Substitutions in a minibinder against a DUF6883 domain

The target is a DUF6883 domain-containing protein from Cytophagales.

Target sequence: MHLPNFSNAYIDLKKLSEYCLNDDHPIGKYKARLFKSALNISKEHATILKNEILRKLPTSEAALGGKDHFGIRYSVNIKIVIFEKEAKVCTAWIIKEGESFPRLTSCYIKK

Starting binder sequence: QKEKEALKMIRDLKSALELFYEASETGREEELSEEERDDYGDPEFFGEFVLEVLQEEFGEEEFKKLPKSIQREVREAIRLAERFKALGRQ

All structures and effects on binding described here are computed predictions, not measurements.

The first candidate, F49W, replaces a phenylalanine in the binder's third helix that rests against target Tyr30, Lys31 and Tyr108. By prediction, F49W probably impairs binding relative to the starting design, which remains the reference until a candidate improves on it. The tryptophan gains target Ile27 but leaves Tyr30, and binder Phe46 loses its own contact with Ile27. The larger ring may fit this site poorly.

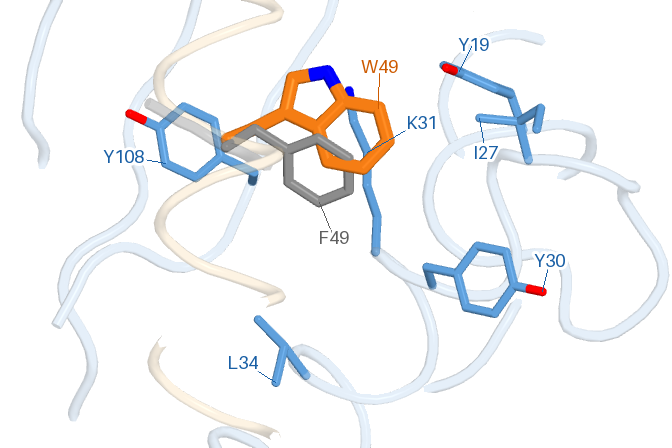
F49W among target Tyr30, Lys31 and Tyr108, with the old side chain gray, the new one orange and target residues blue. Each close-up shows one of several predicted models, with close polar atoms joined by dashes; some don't hold up in repeat predictions, and the text doesn't count them.

Y40L replaces a second-helix tyrosine that lies against target Ile27. Binding-wise, the variant is predicted to be essentially unchanged, and it is not kept. The leucine finds no lasting partner, and binder Glu30 and Glu34 lose their links to target His69, Phe70 and Lys96. These links and the tyrosine appear dispensable.

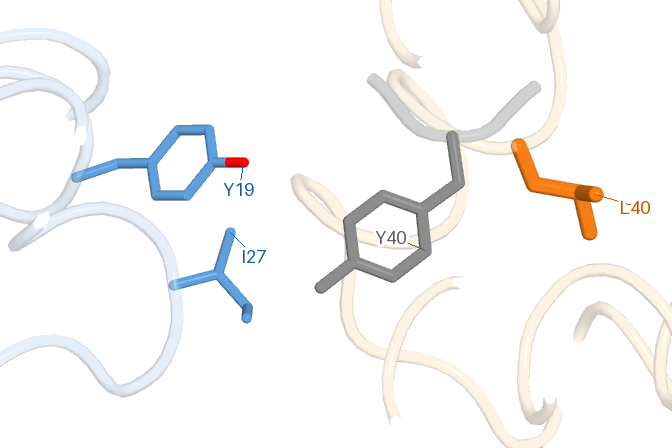
Y40L beside target Tyr19 and Ile27.

K8Q removes a first-helix positive charge close to target Lys29. Compared with the reference, its predicted binding is judged equivalent, so Lys8 stays. The glutamine only grazes target Tyr30, and the repulsion it relieves is presumably weak.

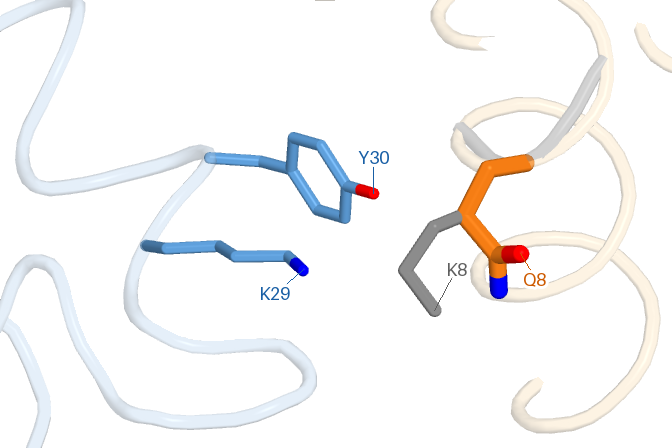
K8Q near target Lys29 and Tyr30.

E34Q, E35V and D39F remove acids from the second helix. On the target, Lys96 pairs with binder Glu34, Tyr19 and His25 meet binder Glu35, and Tyr19, Ser106 and Lys31 bond to binder Asp39. Together the substitutions probably impair binding severely, according to the prediction. Phe39 lies against target Tyr19 and Ile27, but the hydrogen bonds and salt bridges of the replaced acids are gone. Nonpolar contact seems a poor replacement, although no single substitution can be blamed.

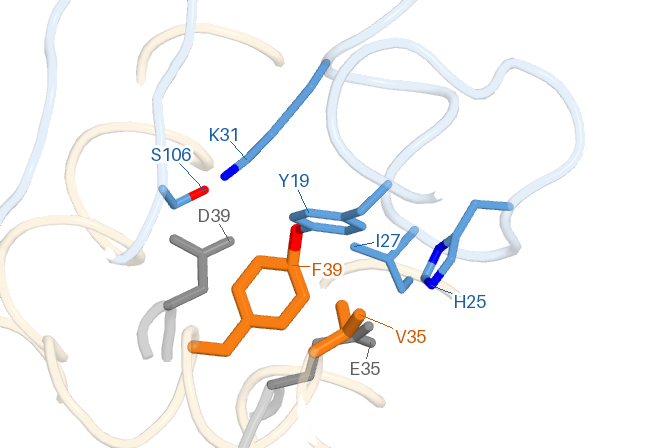
D39F and E35V with target Tyr19, His25, Lys31 and Ser106.

D38Y replaces an aspartate that forms a salt bridge with target Lys15, touches Thr105 and has a backbone hydrogen bond with Arg73. In terms of predicted binding, the variant is impaired. The tyrosine keeps only the Thr105 contact, which suggests that a small acid suits this positively charged surface better than a bulky ring.

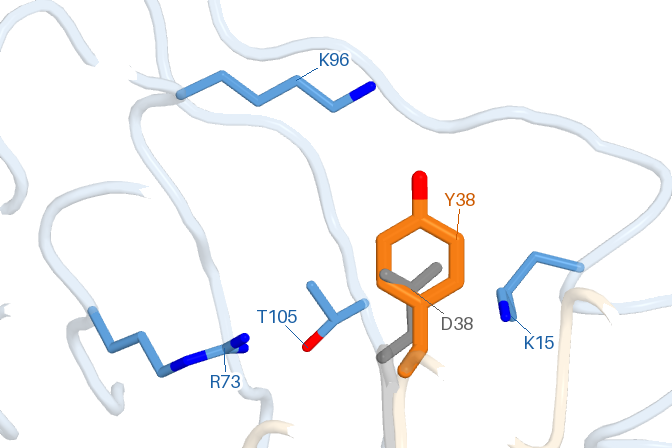
D38Y with target Lys15, Arg73, Lys96 and Thr105.

F45R, F49I and E52V alter the third helix. Binder Phe45 covers the target strand segments Cys90 to Ala92 and Ser106 to Tyr108, Phe49 also meets Tyr108, and Glu52 contacts target Tyr108, Lys110 and the Lys111 backbone. Set against the reference, this candidate's modelled binding is far worse. Arg45 retains only target Ser106 and Tyr108, Ile49 only Tyr108, and Val52 loses the backbone bond. The shrunken hydrophobic contact is a plausible cause.

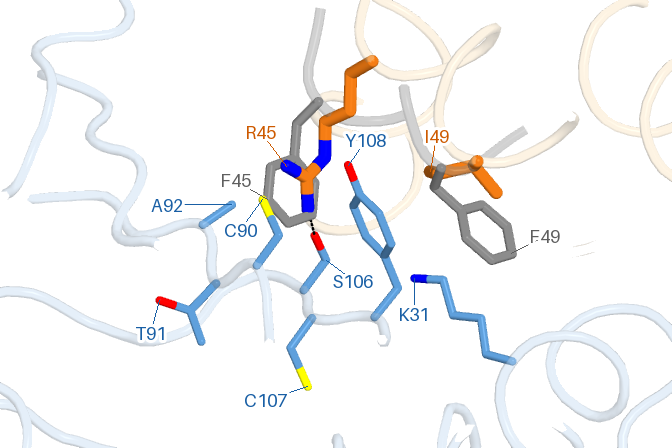
F45R and F49I with target Lys31, Cys90, Ala92, Ser106 and Tyr108.

E35A, G41P and E52P change the glutamate at target Tyr19 and His25, a glycine that skims target Arg73, and the glutamate at the target's C-terminus. The combination is expected to impair binding greatly. The binder cannot be placed reliably, so no new contacts can be read. Proline lacks the amide hydrogen that helical bonding needs and may distort both helices.

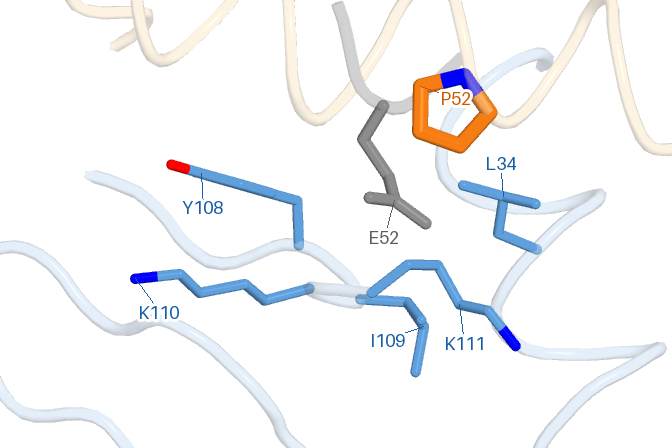
E52P with target Leu34, Tyr108, Lys110 and Lys111.

E30N, F46H and E48P replace residues that respectively contact target His69 and Phe70, lean on Ile27, and brush Tyr108. Binding-wise, the variant is predicted to be strongly impaired. Asn30 still bonds to target His69, His46 loses Ile27, and Pro48 remains marginal. A proline within the helix or a polar residue at position 46 could be responsible.

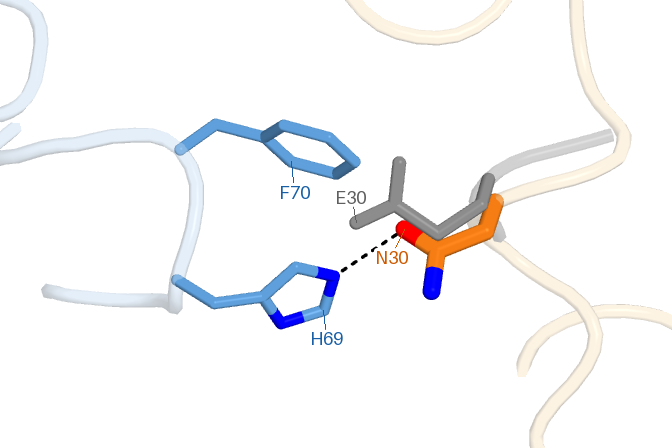
E30N beside target His69 and Phe70.

E57F replaces a third-helix glutamate in faint contact with target Arg33. Weighed against the reference, its computed binding is about the same, and Glu57 is retained. The phenylalanine reaches target Leu34, but extra hydrophobic contact at this edge apparently brings no net benefit.

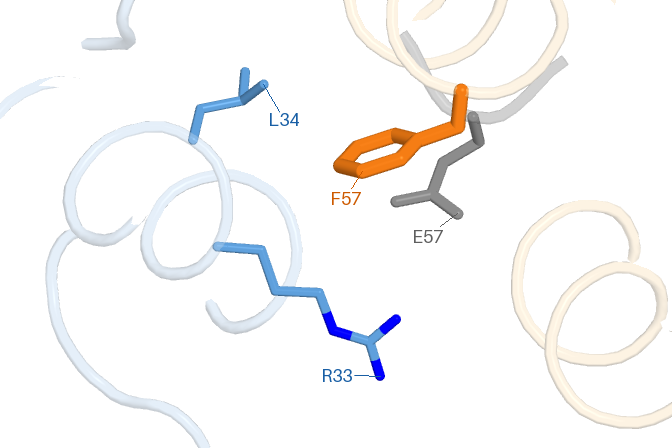
E57F beside target Arg33 and Leu34.

D39T, F45L and E56D alter the acid paired with target Lys31, the ring covering the target strands, and a glutamate against target Leu34 and Lys111. The prediction is that they probably impair binding. Thr39 loses target Lys31 and Ser106, Leu45 meets Ser75, Cys90 and Ala92 but leaves the Ser106 strand, and Asp56 keeps the Lys111 salt bridge. The losses at positions 39 and 45 are the likelier causes.

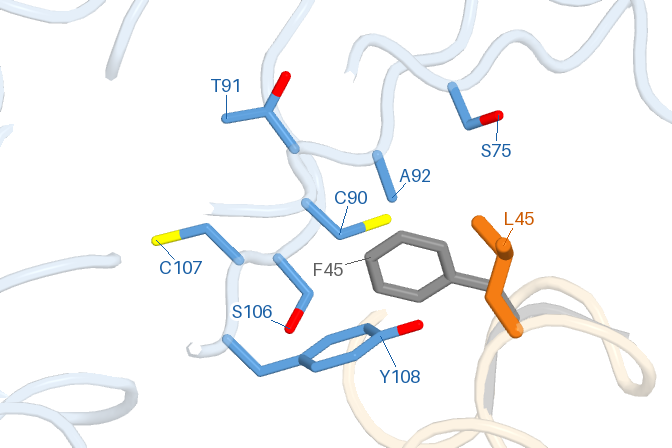
F45L with target Ser75, Cys90, Ala92, Ser106 and Tyr108.

K8Y, D12H and E52Y change the lysine near target Lys29, an aspartate bonded to and resting on target Tyr30, and the glutamate at the target's C-terminus. As for binding, the variant is modelled as impaired. His12 and Tyr52 preserve the earlier hydrogen bonds, and Tyr52 adds target Leu34, though position 12 sits less closely on Tyr30. The contacts do not clearly explain the result.

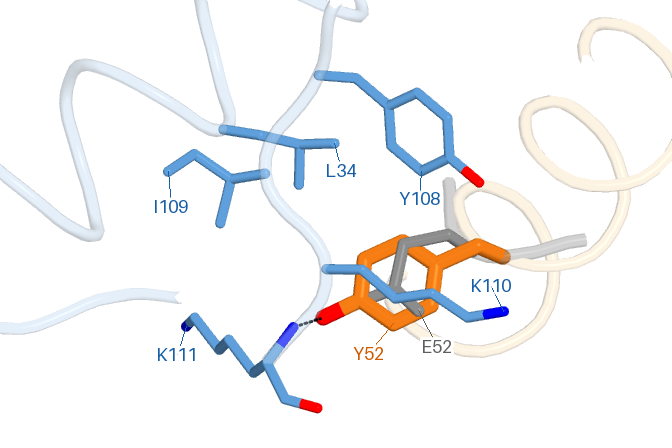
E52Y with target Leu34, Tyr108, Lys110 and Lys111.

E30V, F49Y and E57D replace the loop glutamate at target His69 and Phe70, the ring among target Tyr30, Lys31 and Tyr108, and the glutamate near target Arg33. Relative to the reference, predicted binding is judged far worse. Tyr49 keeps the ring's contacts and bonds to the backbone of target Ile27 and Lys31, while Asp57 pairs with Arg33. Val30 disengages, and binder Glu35 loses target His25. Burying a hydroxyl may be costly, but the contacts leave so large a decline unexplained.

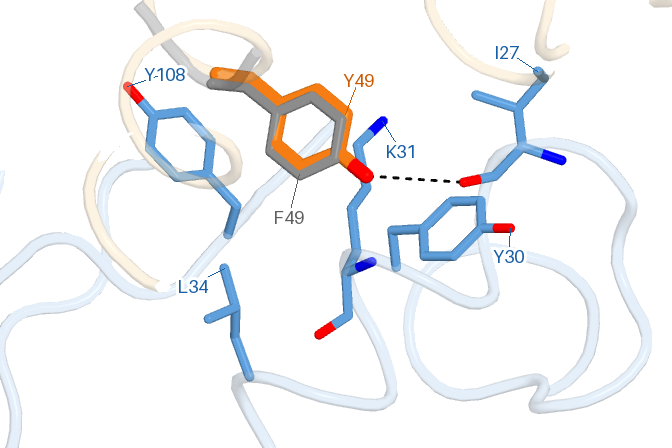
F49Y with target Ile27, Tyr30, Lys31 and Tyr108.

E56Q neutralizes the glutamate that lies along target Leu34 and pairs with Lys111. As modelled, it probably makes no difference to binding and is not adopted. The glutamine still touches Leu34 and Lys111, so the salt bridge seems to contribute little.

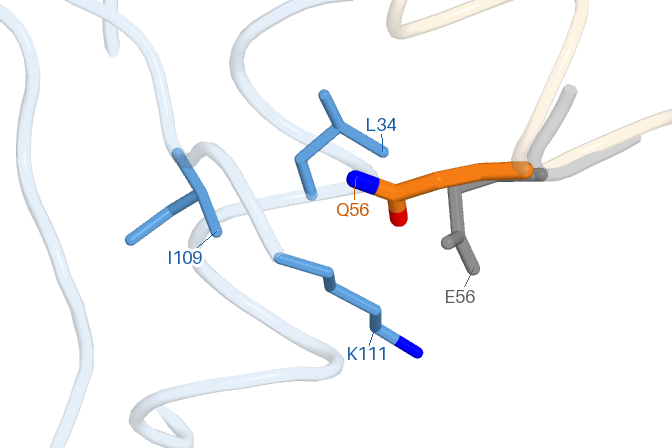
E56Q with target Leu34, Ile109 and Lys111.

D12H, Y40W and F49R replace residues facing target Tyr30, Ile27, and the patch formed by Tyr30, Lys31 and Tyr108. Binding-wise, this variant is predicted to be severely impaired. No dependable arrangement of the complex emerges. An arginine in an aromatic site beside target Lys31 is a reasonable suspect, though its effect is not isolated.

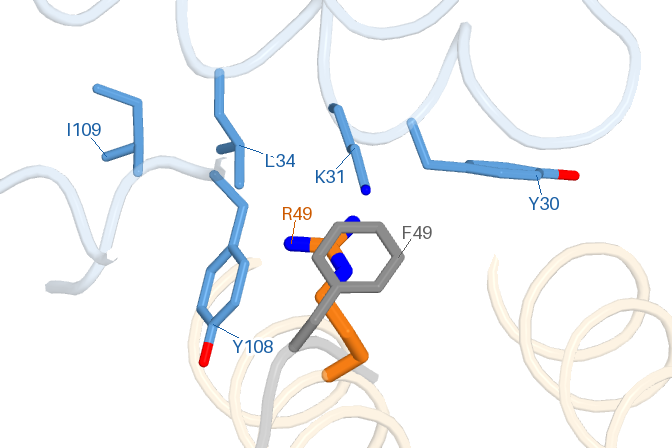
F49R with target Tyr30, Lys31, Leu34 and Tyr108.

E36V, F45Q and E52D change a glutamate with no stable partner, the ring on the target strands, and the glutamate at target Tyr108, Lys110 and Lys111. Assessed against the reference, computed binding is much worse. Val36 stays out of contact, Gln45 keeps only target Ala92 and a backbone bond with Tyr108, and Asp52 pairs with Lys110 but leaves Tyr108. The result again fits a need for a large nonpolar group at position 45.

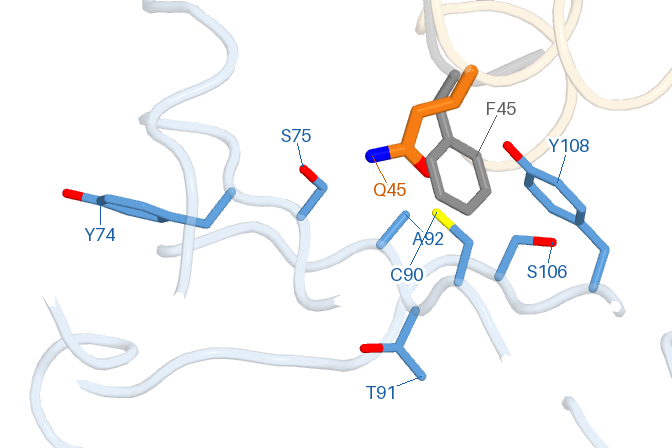
F45Q with target Cys90, Thr91, Ala92, Ser106 and Tyr108.

D39E lengthens the acid that hydrogen-bonds to target Tyr19 and Ser106 and pairs with Lys31. By prediction, D39E probably improves binding, and it becomes the reference. The glutamate preserves those bonds, while binder Arg37 and Asp38 lose their backbone bonds with target Arg73. The extra methylene may let the carboxylate reach its partners with less strain, although no added contact accounts for the gain.

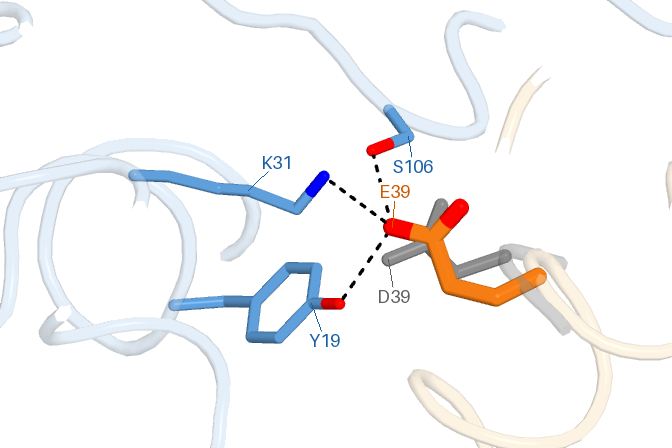
D39E with target Tyr19, Lys31 and Ser106.

A16E, E35D and E56V are made on this reference, where the old residues respectively touch target Ile27, Tyr19, and Leu34 with Lys111. In predicted binding the variant is improved, and all three substitutions join D39E in the reference. Glu16 stays on Ile27, Asp35 adds a salt bridge to target Lys15 and a hydrogen bond to His25, and Val56 keeps its neighbors without the charge pair. The bonds of Asp35 offer a likely explanation, but the credit belongs to the set.

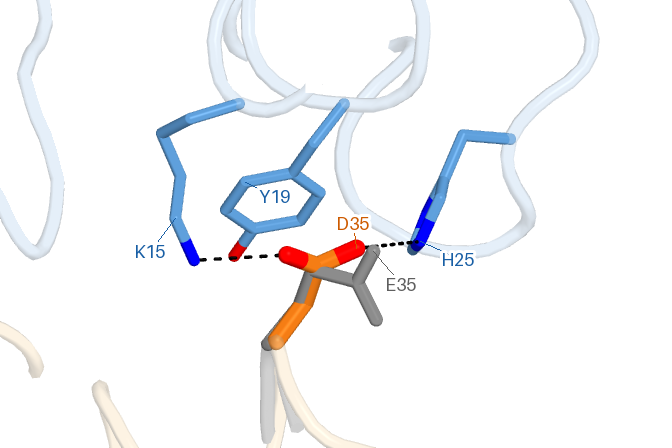
E35D with target Lys15, Tyr19 and His25.

E39R reverses the charge held among target Tyr19, Lys31 and Ser106. Compared with the updated reference, its predicted binding is far worse, and Glu39 stays. The arginine keeps only a contact with Tyr19, and binder Asp35 loses its partners as well. Repulsion from Lys31 probably unsettles the surrounding polar network.

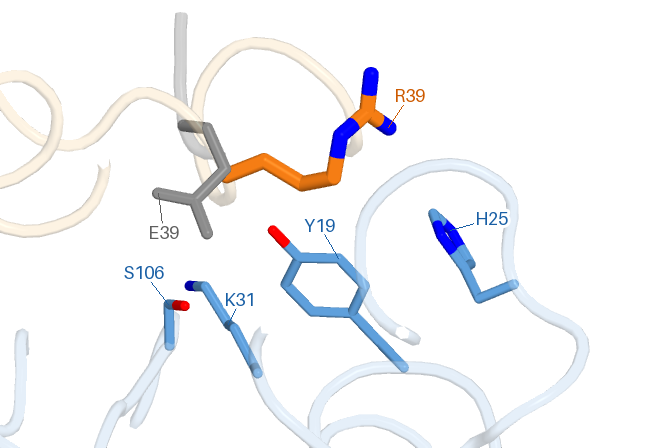
E39R with target Tyr19, His25, Lys31 and Ser106.

E48D shortens a third-helix glutamate that now pairs with target Lys110. It is expected to make no appreciable difference to binding and is not carried forward. The aspartate loses the salt bridge and merely brushes target Tyr108, suggesting that this pairing is dispensable.

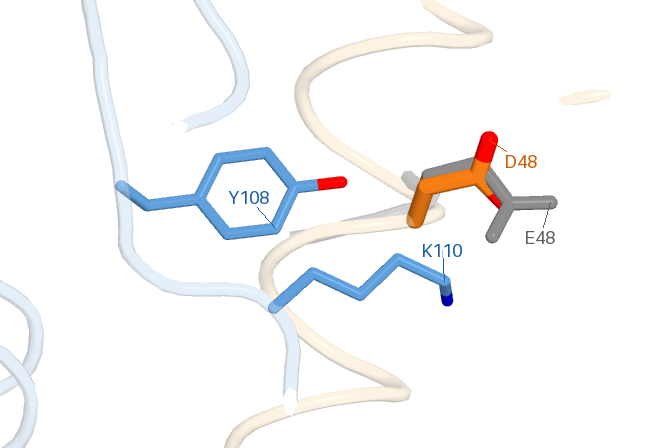
E48D beside target Tyr108 and Lys110.

The best design overall carries A16E, E35D, D39E and E56V. Its interface is modelled with confidence, and its predicted binding is far better than that of the starting design.

Final binder sequence: QKEKEALKMIRDLKSELELFYEASETGREEELSEDERDEYGDPEFFGEFVLEVLQVEFGEEEFKKLPKSIQREVREAIRLAERFKALGRQ

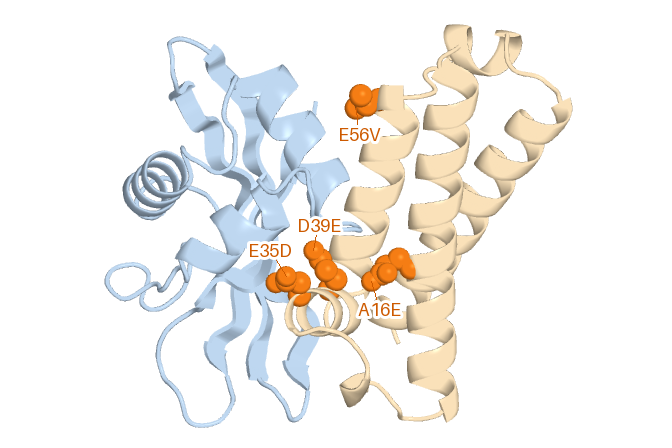
The final complex, with the target pale blue, the binder pale orange and side chains that differ from the start as orange spheres.

The predictions favor a binder that offers this target an aromatic patch beside an acidic one. Phenylalanine is preferred at binder position 45, over the target strands bearing Cys90 and Tyr108, and at position 49, among target Tyr30, Lys31 and Tyr108. Every candidate that replaces either fares worse, although only F49W is tested alone. In the second helix, position 39 needs an acid, preferably glutamate, for target Tyr19, Lys31 and Ser106. Aspartate suits position 38 near target Lys15 and, on less direct evidence, position 35.

The predictions disfavor removing or reversing these charges and enlarging the ring at position 49, and candidates with prolines in the contacting helices also do badly. Binder positions 8, 40, 48, 56 and 57 each tolerate a single substitution, and salt bridges to the target's C-terminal lysines appear optional.